Redesigning an antibody Fv against a Streptomyces AlpA-family regulator

The target is an AlpA-family transcriptional regulator from Streptomyces.

Target sequence: MTTPHGRDGRPLVTTDLAAYSLGMTPKRFRDWARRRHLTPAGSRPNPARGQALALWDLADITDATQDKTPAGEQTPTHAA

Starting Fv, numbered sequentially along each chain: VH: EVQLVESGGGLIQPGGSLRLSCAASGFTFSNFAMSWVRQAPGKGLEWVSVIDFDGITYYADSVKGRFTISRDNSKNTLYLQMSSLRAEDTAVYYCARHTDMGFEYWGQGTMVTVSS VL: DIQMTQSPFTLSASVGDRVTITCRASQSIDYYLNWYQQKPGKAPKLLIYAADSLQSGVPSRFSGSESGTDFTLTISSLQPEDFATYYCQQDYDTPLTFGQGTKVEIK

This is the structural model for those sequences.
């Protein structure tokens, strides 16, 4: 089974795998992604059930985990 | 911006055939599962079919053996080949991008009328 | 096949009302339940996915909840633009199925 690849050449990952890698439930990951305006990079039907599963670009996830804007922490040099 | 534009609808007699197309833009079409969803006039929504990026397909029982979903990733186009059409196939046909967050994006729909 | 039984079929309400629409699945569907809004002549619009997750750009007056196989869409304070037909849809197993719809009309 061939999975599409993201912009850095790594395979796209399911919501379950993306959530697991961040220590989150799938629902929590989807909400986290929505708040950060992260959208799926692909999708596929679940082979067992036929429901579609979102696929995520790991580069997008990495960028989103590095985007921090808490009050009092942001400085000009930190924003590099 | 994501855009989906259906075409190919029209009036056809029972037993006839018709092919619908859905032109996609604004996203990497080849990466996404795509679905057809239909709505008979004055009625609710009915899922018809889904196709994976690798061409794996699933169908509603009401259309199995008569409809074929397909895609041409080089043209960013989704197709629905309809055969042995029946009056109950009369509907607006929507294409939609399909993820486990539902049908996020829909086309405007194309009307298929199956009537003598 | 998973049947989605939606109620009520029609609901009359005034601007500012709290509106509740219910959808029952014929079997467990975990949290794979979506809600859509549809206005005449338009394609459906996704409001809620995964039972209670708000789609981007949807006003916070919309919310979803679940209890077993019972799912609820709530509009906390109905606005003029919310008069429409609402559909639930299970995304758990094929064939994917929708409720029959709830038309929300102005009283």
């Amino acid at each position: 089974m061939t999975t599409p690849h993201g912009r850095d050449g790594r395979p796209l990952v399911t919501t379950d795998l993306a959530a697991y890698s961040l220590g989150m439930t799938p629902k929590r990951f989807r909400d986290w992604a929505r708040r950060r305006h992260l959208t799926p990079a692909g999708s596929r039907p679940n082979p067992a059930r036929g429901q579609a599963l979102a696929l995520w670009d790991l580069a997008d996830i990495t960028d989103a985990t590095q985007d921090k804007t808490p009050a009092g922490e942001q400085t000009p040099t930190h924003a590099a | 911006e994501v855009q989906l534009v259906e075409s190919g609808g029209g009036l056809i007699q029972p037993g006839g055939s018709l092919r619908l197309s859905c032109a996609a833009s604004g996203f990497t079409f080849s990466n996404f599962a795509m679905s057809w969803v239909r709505q008979a006039p004055g009625k609710g929504l009915e899922w018809v079919s889904v196709i994976d990026f690798d061409g794996i397909t699933y169908y509603a029982d009401s259309v199995k053996g008569r409809f074929t979903i397909s895609r041409d990733n080089s043209k960013n186009t989704l197709y629905l080949q309809m055969s042995s059409l029946r009056a109950e196939d009369t509907a607006v046909y929507y294409c939609a991008r399909h993820t486990d967050m539902g049908f996020e994006y829909w086309g405007q729909g194309t009307m298929v009328t199956v009537s003598s | 096949d998973i049947q989605m039984t939606q109620s009520p079929f029609t609901l009359s309400a005034s601007v500012g009302d709290r509106v509740t629409i219910t959808c029952r699945a014929s079997q467990s569907i975990d949290y794979y339940l979506n809600w859509y809004q549809q206005k005449p002549g338009k394609a459906p619009k996704l409001l809620i996915y995964a039972a209670d997750s708000l789609q981007s750009g949807v006003p916070s007056r919309f919310s979803g909840s679940e209890s077993g196989t019972d799912f609820t869409l709530t509009i906390s304070s109905l606005q003029p633009e919310d008069f429409a037909t609402y559909y639930c849809q299970q995304d758990y197993d094929t064939p994917l199925t929708f409720g029959q719809g709830t038309k929300v009309e102005i009283k």

All structures and binding outcomes here are computed predictions, untested by experiment.

The first mutant is heavy-chain D100W + light-chain Y92R + light-chain T94W. Originally, Asp100 lies against target Ala52 to Ala54, while Tyr92 and Thr94 hydrogen-bond to target Arg49. For binding, is this an upgrade or a downgrade?

Prediction: A large upgrade, and it becomes the working design. In a shifted pose, heavy-chain Trp100 covers target Pro40, Ser43, Gln51 and Ala54, and light-chain Trp94 meets target Pro45, Arg49 and Gly50. The broad rings plausibly bury more surface, though no replacement can take sole credit.

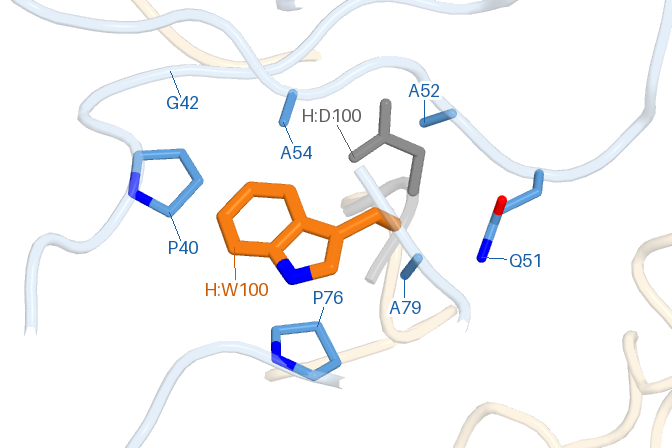
Heavy-chain D100W near target Pro40, Gln51 and Ala54, with the old side chain gray, the new orange and the target blue. In every panel, a dashed line is a polar contact in that particular model; the text goes by what most predictions agree on, which may be fewer bonds.

Heavy-chain W100D + light-chain R92Y reverts the tryptophan over target Pro40 and the arginine beside target Arg49. How does this rate for binding?

Prediction: Harmful, most likely. Heavy-chain Asp100 gains a salt bridge to target Arg30 and the like-charge pairing disappears, but these apparently cannot repay the lost ring.

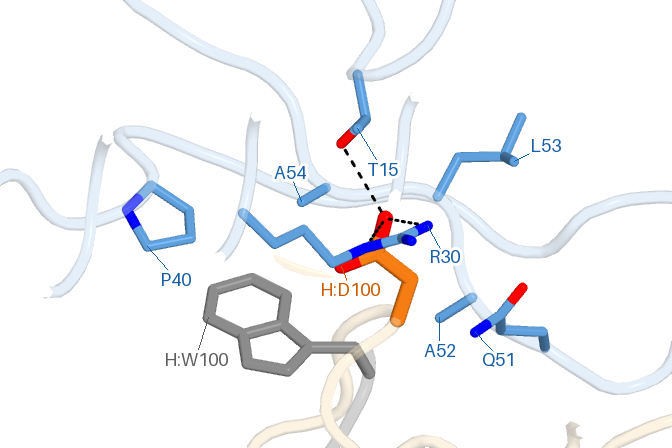
Heavy-chain W100D near target Thr15, Arg30 and Ala54.

Heavy-chain Y58L + heavy-chain T99H + light-chain D91T alters residues touching, respectively, target Pro45 and Pro47, Ser43, and Gly50 and Gln51. Which way does affinity move?

Prediction: Sharply downward. No reliable complex emerges, so contacts cannot identify the cause.

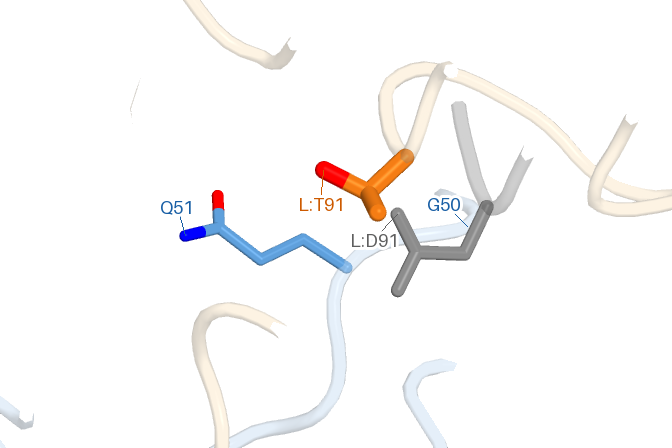
Light-chain D91T near target Gly50 and Gln51.

In heavy-chain F32M + heavy-chain Y58F + light-chain Y49L, the outgoing Phe32 rests on target Ala41 and Gly42, Tyr58 on target Pro45 and Pro47, and Tyr49 has no steady partner. Does this mutant outperform the working design?

Prediction: No, it falls far short. Its placement is uncertain, leaving the loss unexplained.

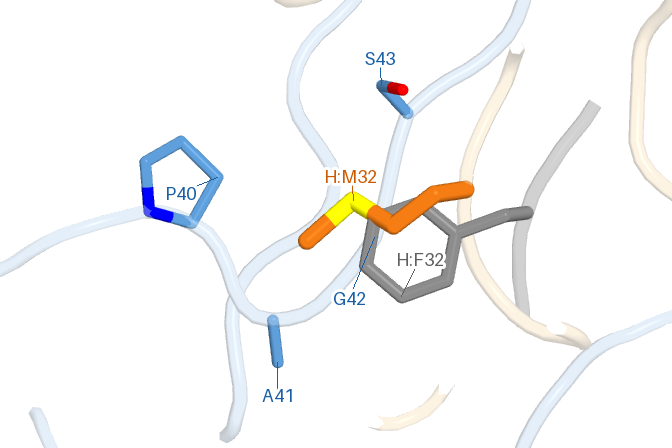
Heavy-chain F32M near target Ala41 and Gly42.

Heavy-chain W100T + light-chain S53V replaces the ring over target Pro40 and Ser43, plus a serine without lasting contact. Upgrade or downgrade?

Prediction: A large downgrade. Light-chain Val53 reaches target Arg34, but heavy-chain Thr100 touches only target Ala52 to Ala54. Like aspartate, threonine seems too small to span this patch.

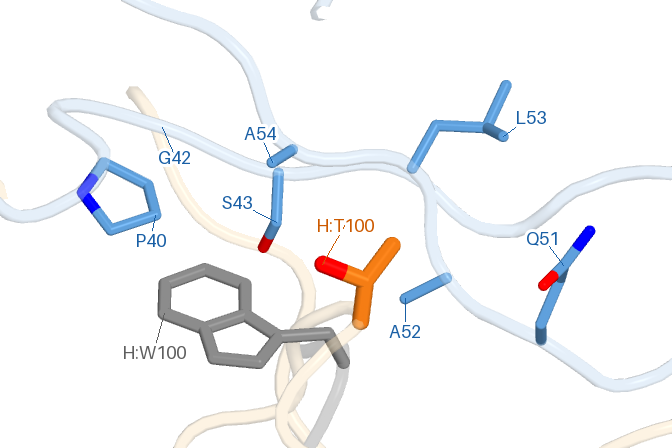
Heavy-chain W100T near target Pro40, Ser43 and Ala54.

Heavy-chain F53W + light-chain Y49T changes a phenylalanine against target Pro4, Arg44 and Leu55, and a tyrosine with no steady partner. How would you rate it?

Prediction: Beneficial, most likely, and both replacements carry forward. Heavy-chain Trp53 extends to target Thr2 and Thr3, while light-chain Thr49 meets target Pro76. Added packing near either end of the target may explain the gain.

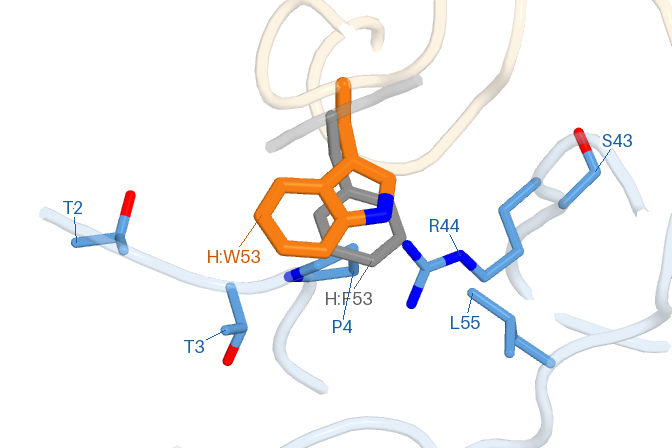
Heavy-chain F53W near target Thr2, Thr3, Pro4 and Arg44.

Consider heavy-chain F32L + A33P. Phe32 covers target Ala41 and Gly42, and the Ala33 backbone hydrogen-bonds to target Ser43. In which direction does affinity shift?

Prediction: Steeply downward, with no dependable pose. Proline lacks an amide hydrogen and restricts the backbone, so it may disrupt the pairing with target Ser43.

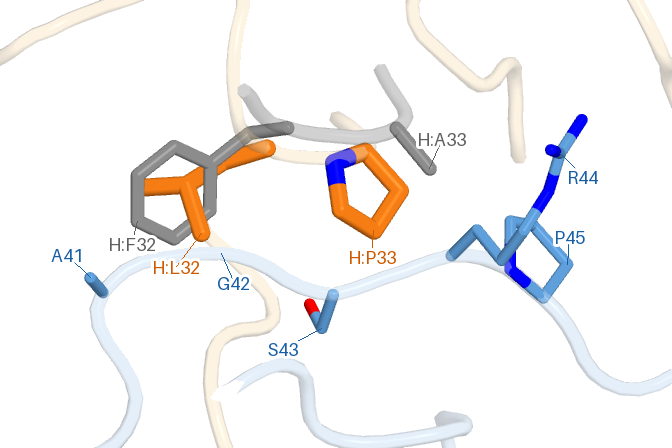
Heavy-chain F32L + A33P near target Ala41 to Pro45.

Heavy-chain D52S + light-chain Y31P replaces an aspartate salt-bridged to target Arg44 and a tyrosine against target His78. Is it correct to say this beats the working design?

Prediction: No, it underperforms badly. Heavy-chain Ser52 keeps only target Pro45, and light-chain Pro31 has no steady contact. Losing either the charge pair or the aromatic packing could be responsible.

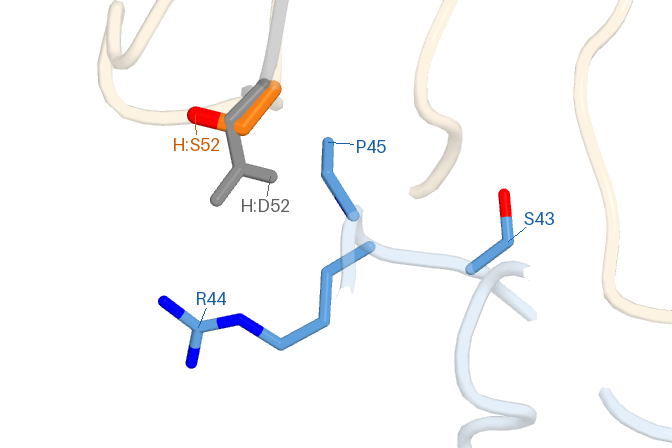
Heavy-chain D52S near target Arg44 and Pro45.

Heavy-chain D52T + light-chain D52Y + light-chain R92S changes the respective partners of target Arg44, Thr77 and Gly50. Is that an upgrade or a downgrade?

Prediction: A large downgrade. The complex is too uncertain to interpret, although neutral threonine cannot form a salt bridge with target Arg44.

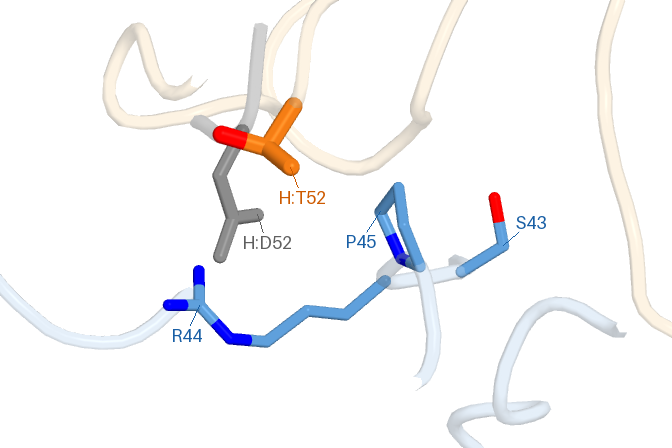
Heavy-chain D52T near target Ser43, Arg44 and Pro45.

Take heavy-chain N31F + light-chain D91A. Asn31 hydrogen-bonds to the backbone of target His5 and Ser43, while Asp91 pairs backbones with target Gly50 and Gln51. How does this mutant rate?

Prediction: Very harmful, most likely. Heavy-chain Phe31 loses the bond to target His5, whereas light-chain Ala91 keeps the aspartate's contacts. So small a change hardly explains the drop.

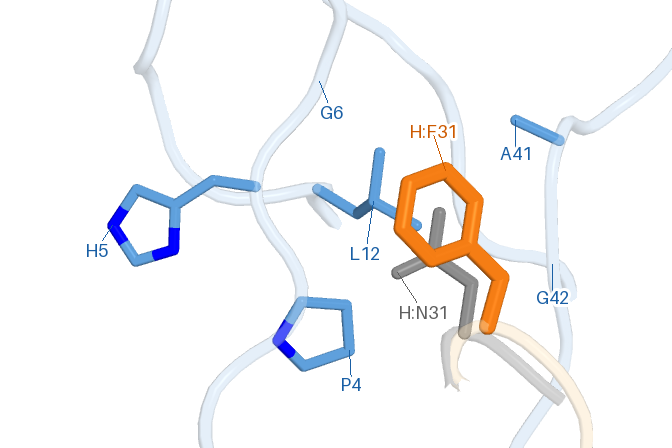
Heavy-chain N31F near target Pro4, His5 and Leu12.

Heavy-chain W100D + light-chain R92Y + light-chain W94T restores starting residues at sites touching target Pro40, Gly50 and Pro45, respectively. Where does affinity go?

Prediction: Far downward. The pose shifts, and heavy-chain Asp100 again pairs with target Arg30. The earlier reversion spared light-chain Trp94 and cost less, suggesting that this ring matters, although the working design has since changed.

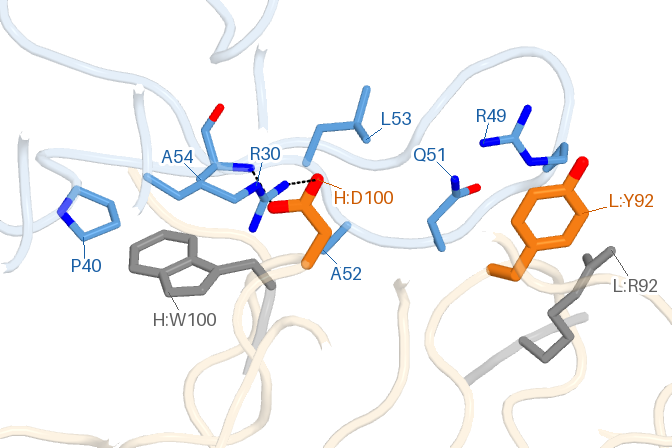
Heavy-chain W100D + light-chain R92Y near target Arg30, Arg49 and Ala52.

Light-chain Y31M + T49V + D52E alters residues contacting target His78, Pro76 and Thr77, respectively. Does it outperform the working design?

Prediction: No, it underperforms. None of the new residues holds a steady contact, which suggests that the target's tail contributes to the interface.

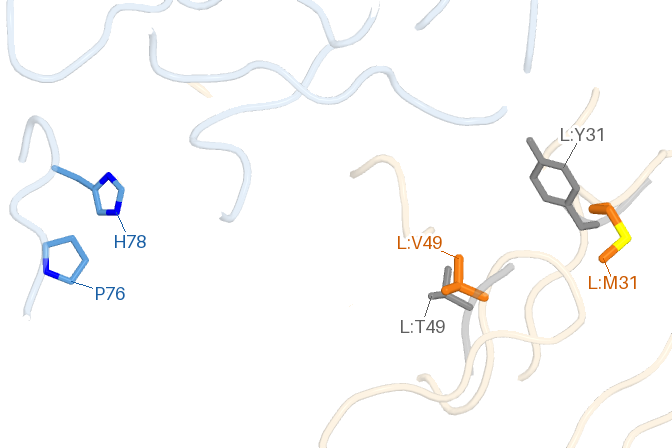
Light-chain Y31M + T49V near target Pro76 and His78.

Heavy-chain N31F + F32L replaces the asparagine bonded to target His5 and the ring over target Ala41 and Gly42. Upgrade or downgrade?

Prediction: Neither; a sideways move, and the working design stays. In a shifted pose, heavy-chain Phe31 lies along target Thr2, Pro4, His5 and Leu12, and heavy-chain Leu32 preserves the old packing. This points toward heavy-chain A33P and light-chain D91A in the earlier losses, unless the present replacements compensate for each other.

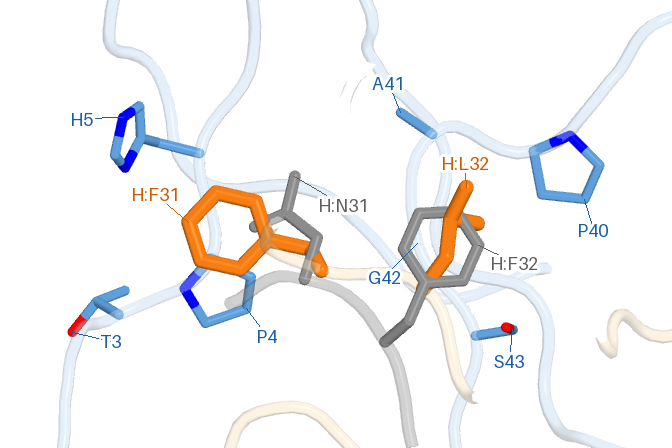
Heavy-chain N31F + F32L near target Pro4, His5, Ala41 and Gly42.

Heavy-chain M101V + light-chain Y31S + light-chain D91R changes residues against target Pro76, His78 and Gln51, respectively. How would you rate its binding?

Prediction: Very harmful, most likely. Both tail contacts vanish, and light-chain Arg91 bonds to target Gln51 but loses target Gly50. Reduced packing and a disturbed backbone pairing may both contribute.

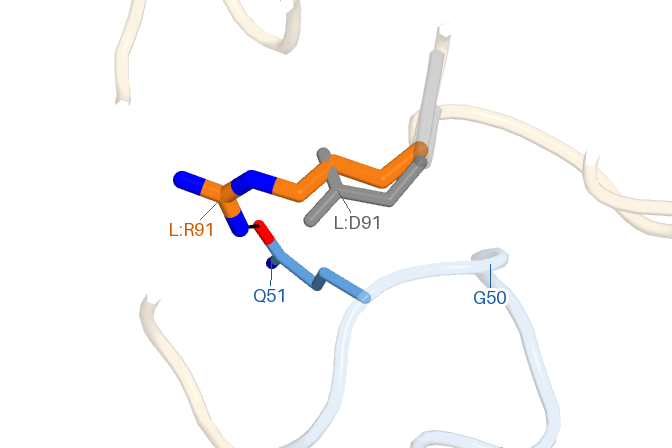
Light-chain D91R near target Gly50 and Gln51.

In light-chain D93E + L96I, the outgoing Asp93 only grazes target Gly50, while Leu96 rests against it. Which way does affinity shift?

Prediction: Upward, and this becomes the working design. Both new residues keep similar contacts, while heavy-chain His98 gains a hydrogen bond to the target Gly50 backbone. These conservative replacements may let the loop settle better, though neither is tested alone.

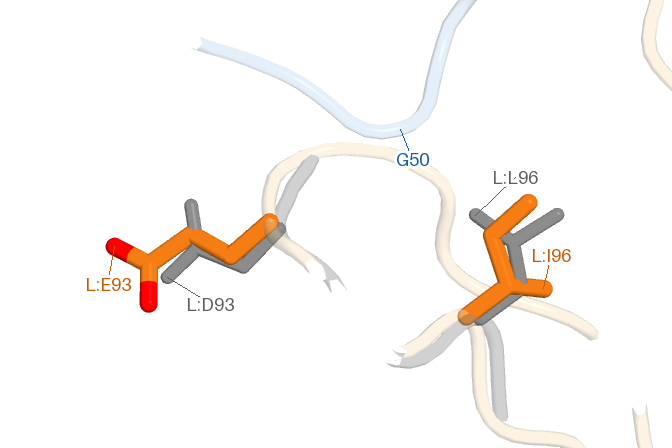
Light-chain D93E + L96I near target Gly50.

Heavy-chain F32M + light-chain W94M replaces the ring on target Ala41 and Gly42 and the ring bonded to the backbone of target Asn46 and Arg49. Does it beat the working design?

Prediction: No, it trails far behind, without a trustworthy pose. Methionine offers neither a flat face nor tryptophan's hydrogen-bond donor, which may account for the loss.

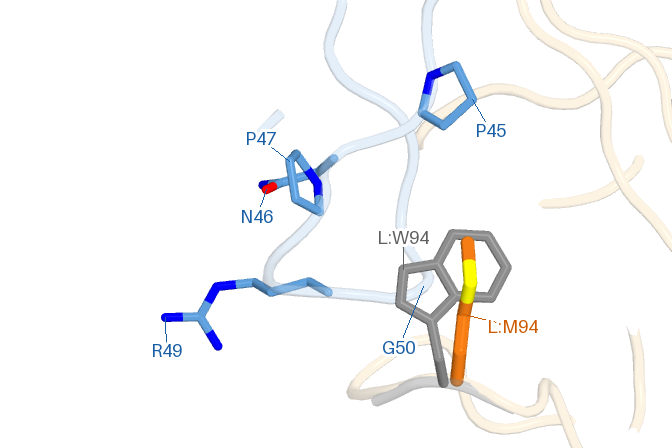
Light-chain W94M, overlaid on the earlier design's pose, near target Asn46, Arg49 and Gly50.

Heavy-chain D52T + Y58H + H98R alters the respective partners of target Arg44, Pro45, and Ser43 and Gly50. Is this an upgrade or a downgrade?

Prediction: A large downgrade, with no clear binding arrangement. Removing an acid and adding an arginine plausibly suits this arginine-bearing stretch poorly.

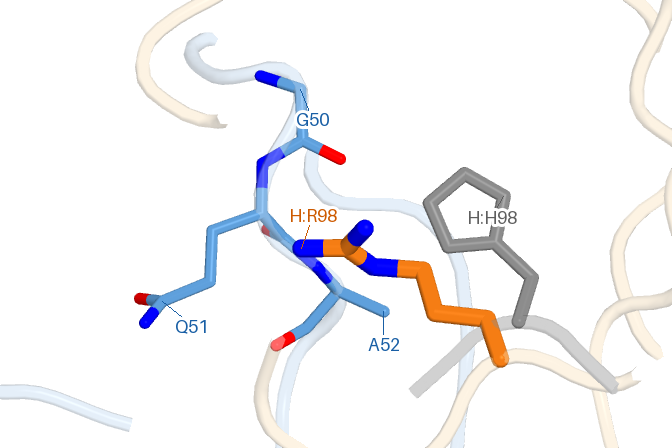
Heavy-chain H98R, overlaid on the earlier design's pose, near target Gly50, Gln51 and Ala52.

Heavy-chain G55E + M101E replaces a glycine without steady contact and a methionine brushing target Gln74. How does it rate?

Prediction: Harmful, most likely. Neither glutamate finds a lasting partner. Repulsion from nearby target Glu73 is possible, but the contacts do not establish a cause.

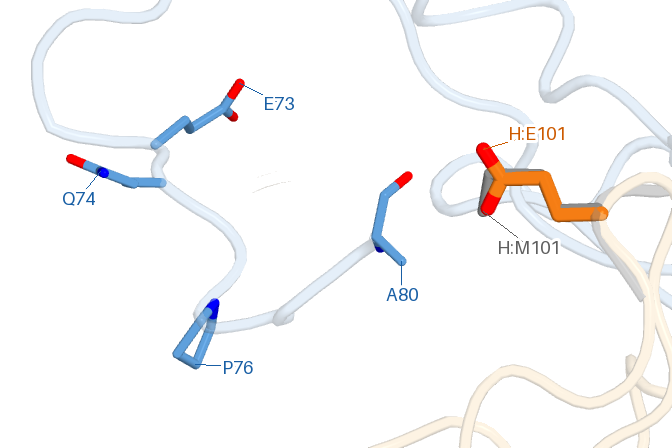
Heavy-chain M101E near target Glu73 and Gln74.

The best design carries heavy-chain F53W + D100W and light-chain Y49T + Y92R + D93E + T94W + L96I. Its interface is confidently modelled, and its predicted binding is far better than the starting Fv's.

Final sequence: VH: EVQLVESGGGLIQPGGSLRLSCAASGFTFSNFAMSWVRQAPGKGLEWVSVIDWDGITYYADSVKGRFTISRDNSKNTLYLQMSSLRAEDTAVYYCARHTWMGFEYWGQGTMVTVSS VL: DIQMTQSPFTLSASVGDRVTITCRASQSIDYYLNWYQQKPGKAPKLLITAADSLQSGVPSRFSGSESGTDFTLTISSLQPEDFATYYCQQDREWPITFGQGTKVEIK

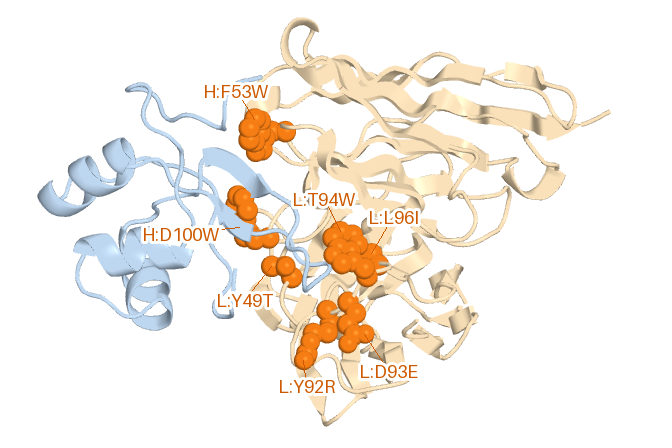
The final complex, with the target pale blue, the binder pale orange and side chains that differ from the start as orange spheres.

The predictions favor a binder that grips the target from Pro40 to Ala54 with backbone hydrogen bonds and broad rings. Tryptophan suits heavy-chain 100 over target Pro40 and Ala54, light-chain 94 along target Arg49 and Gly50, and heavy-chain 53 against the target's N-terminus, though each arrives with other replacements. Heavy-chain Ala33 pairs with target Ser43, acidic heavy-chain Asp52 meets target Arg44, heavy-chain Tyr58 covers target Pro45, and light-chain Asp91 holds target Gly50 and Gln51.

Heavy-chain 31 and 32 tolerate a joint hydrophobic swap, and light-chain 93 and 96 reward conservative adjustment. The predictions disfavor mutants that shrink heavy-chain Trp100 or light-chain Trp94, put proline at heavy-chain 33, remove the acid at heavy-chain 52 or light-chain 91, shed contacts with the target's tail, or add unpartnered charges.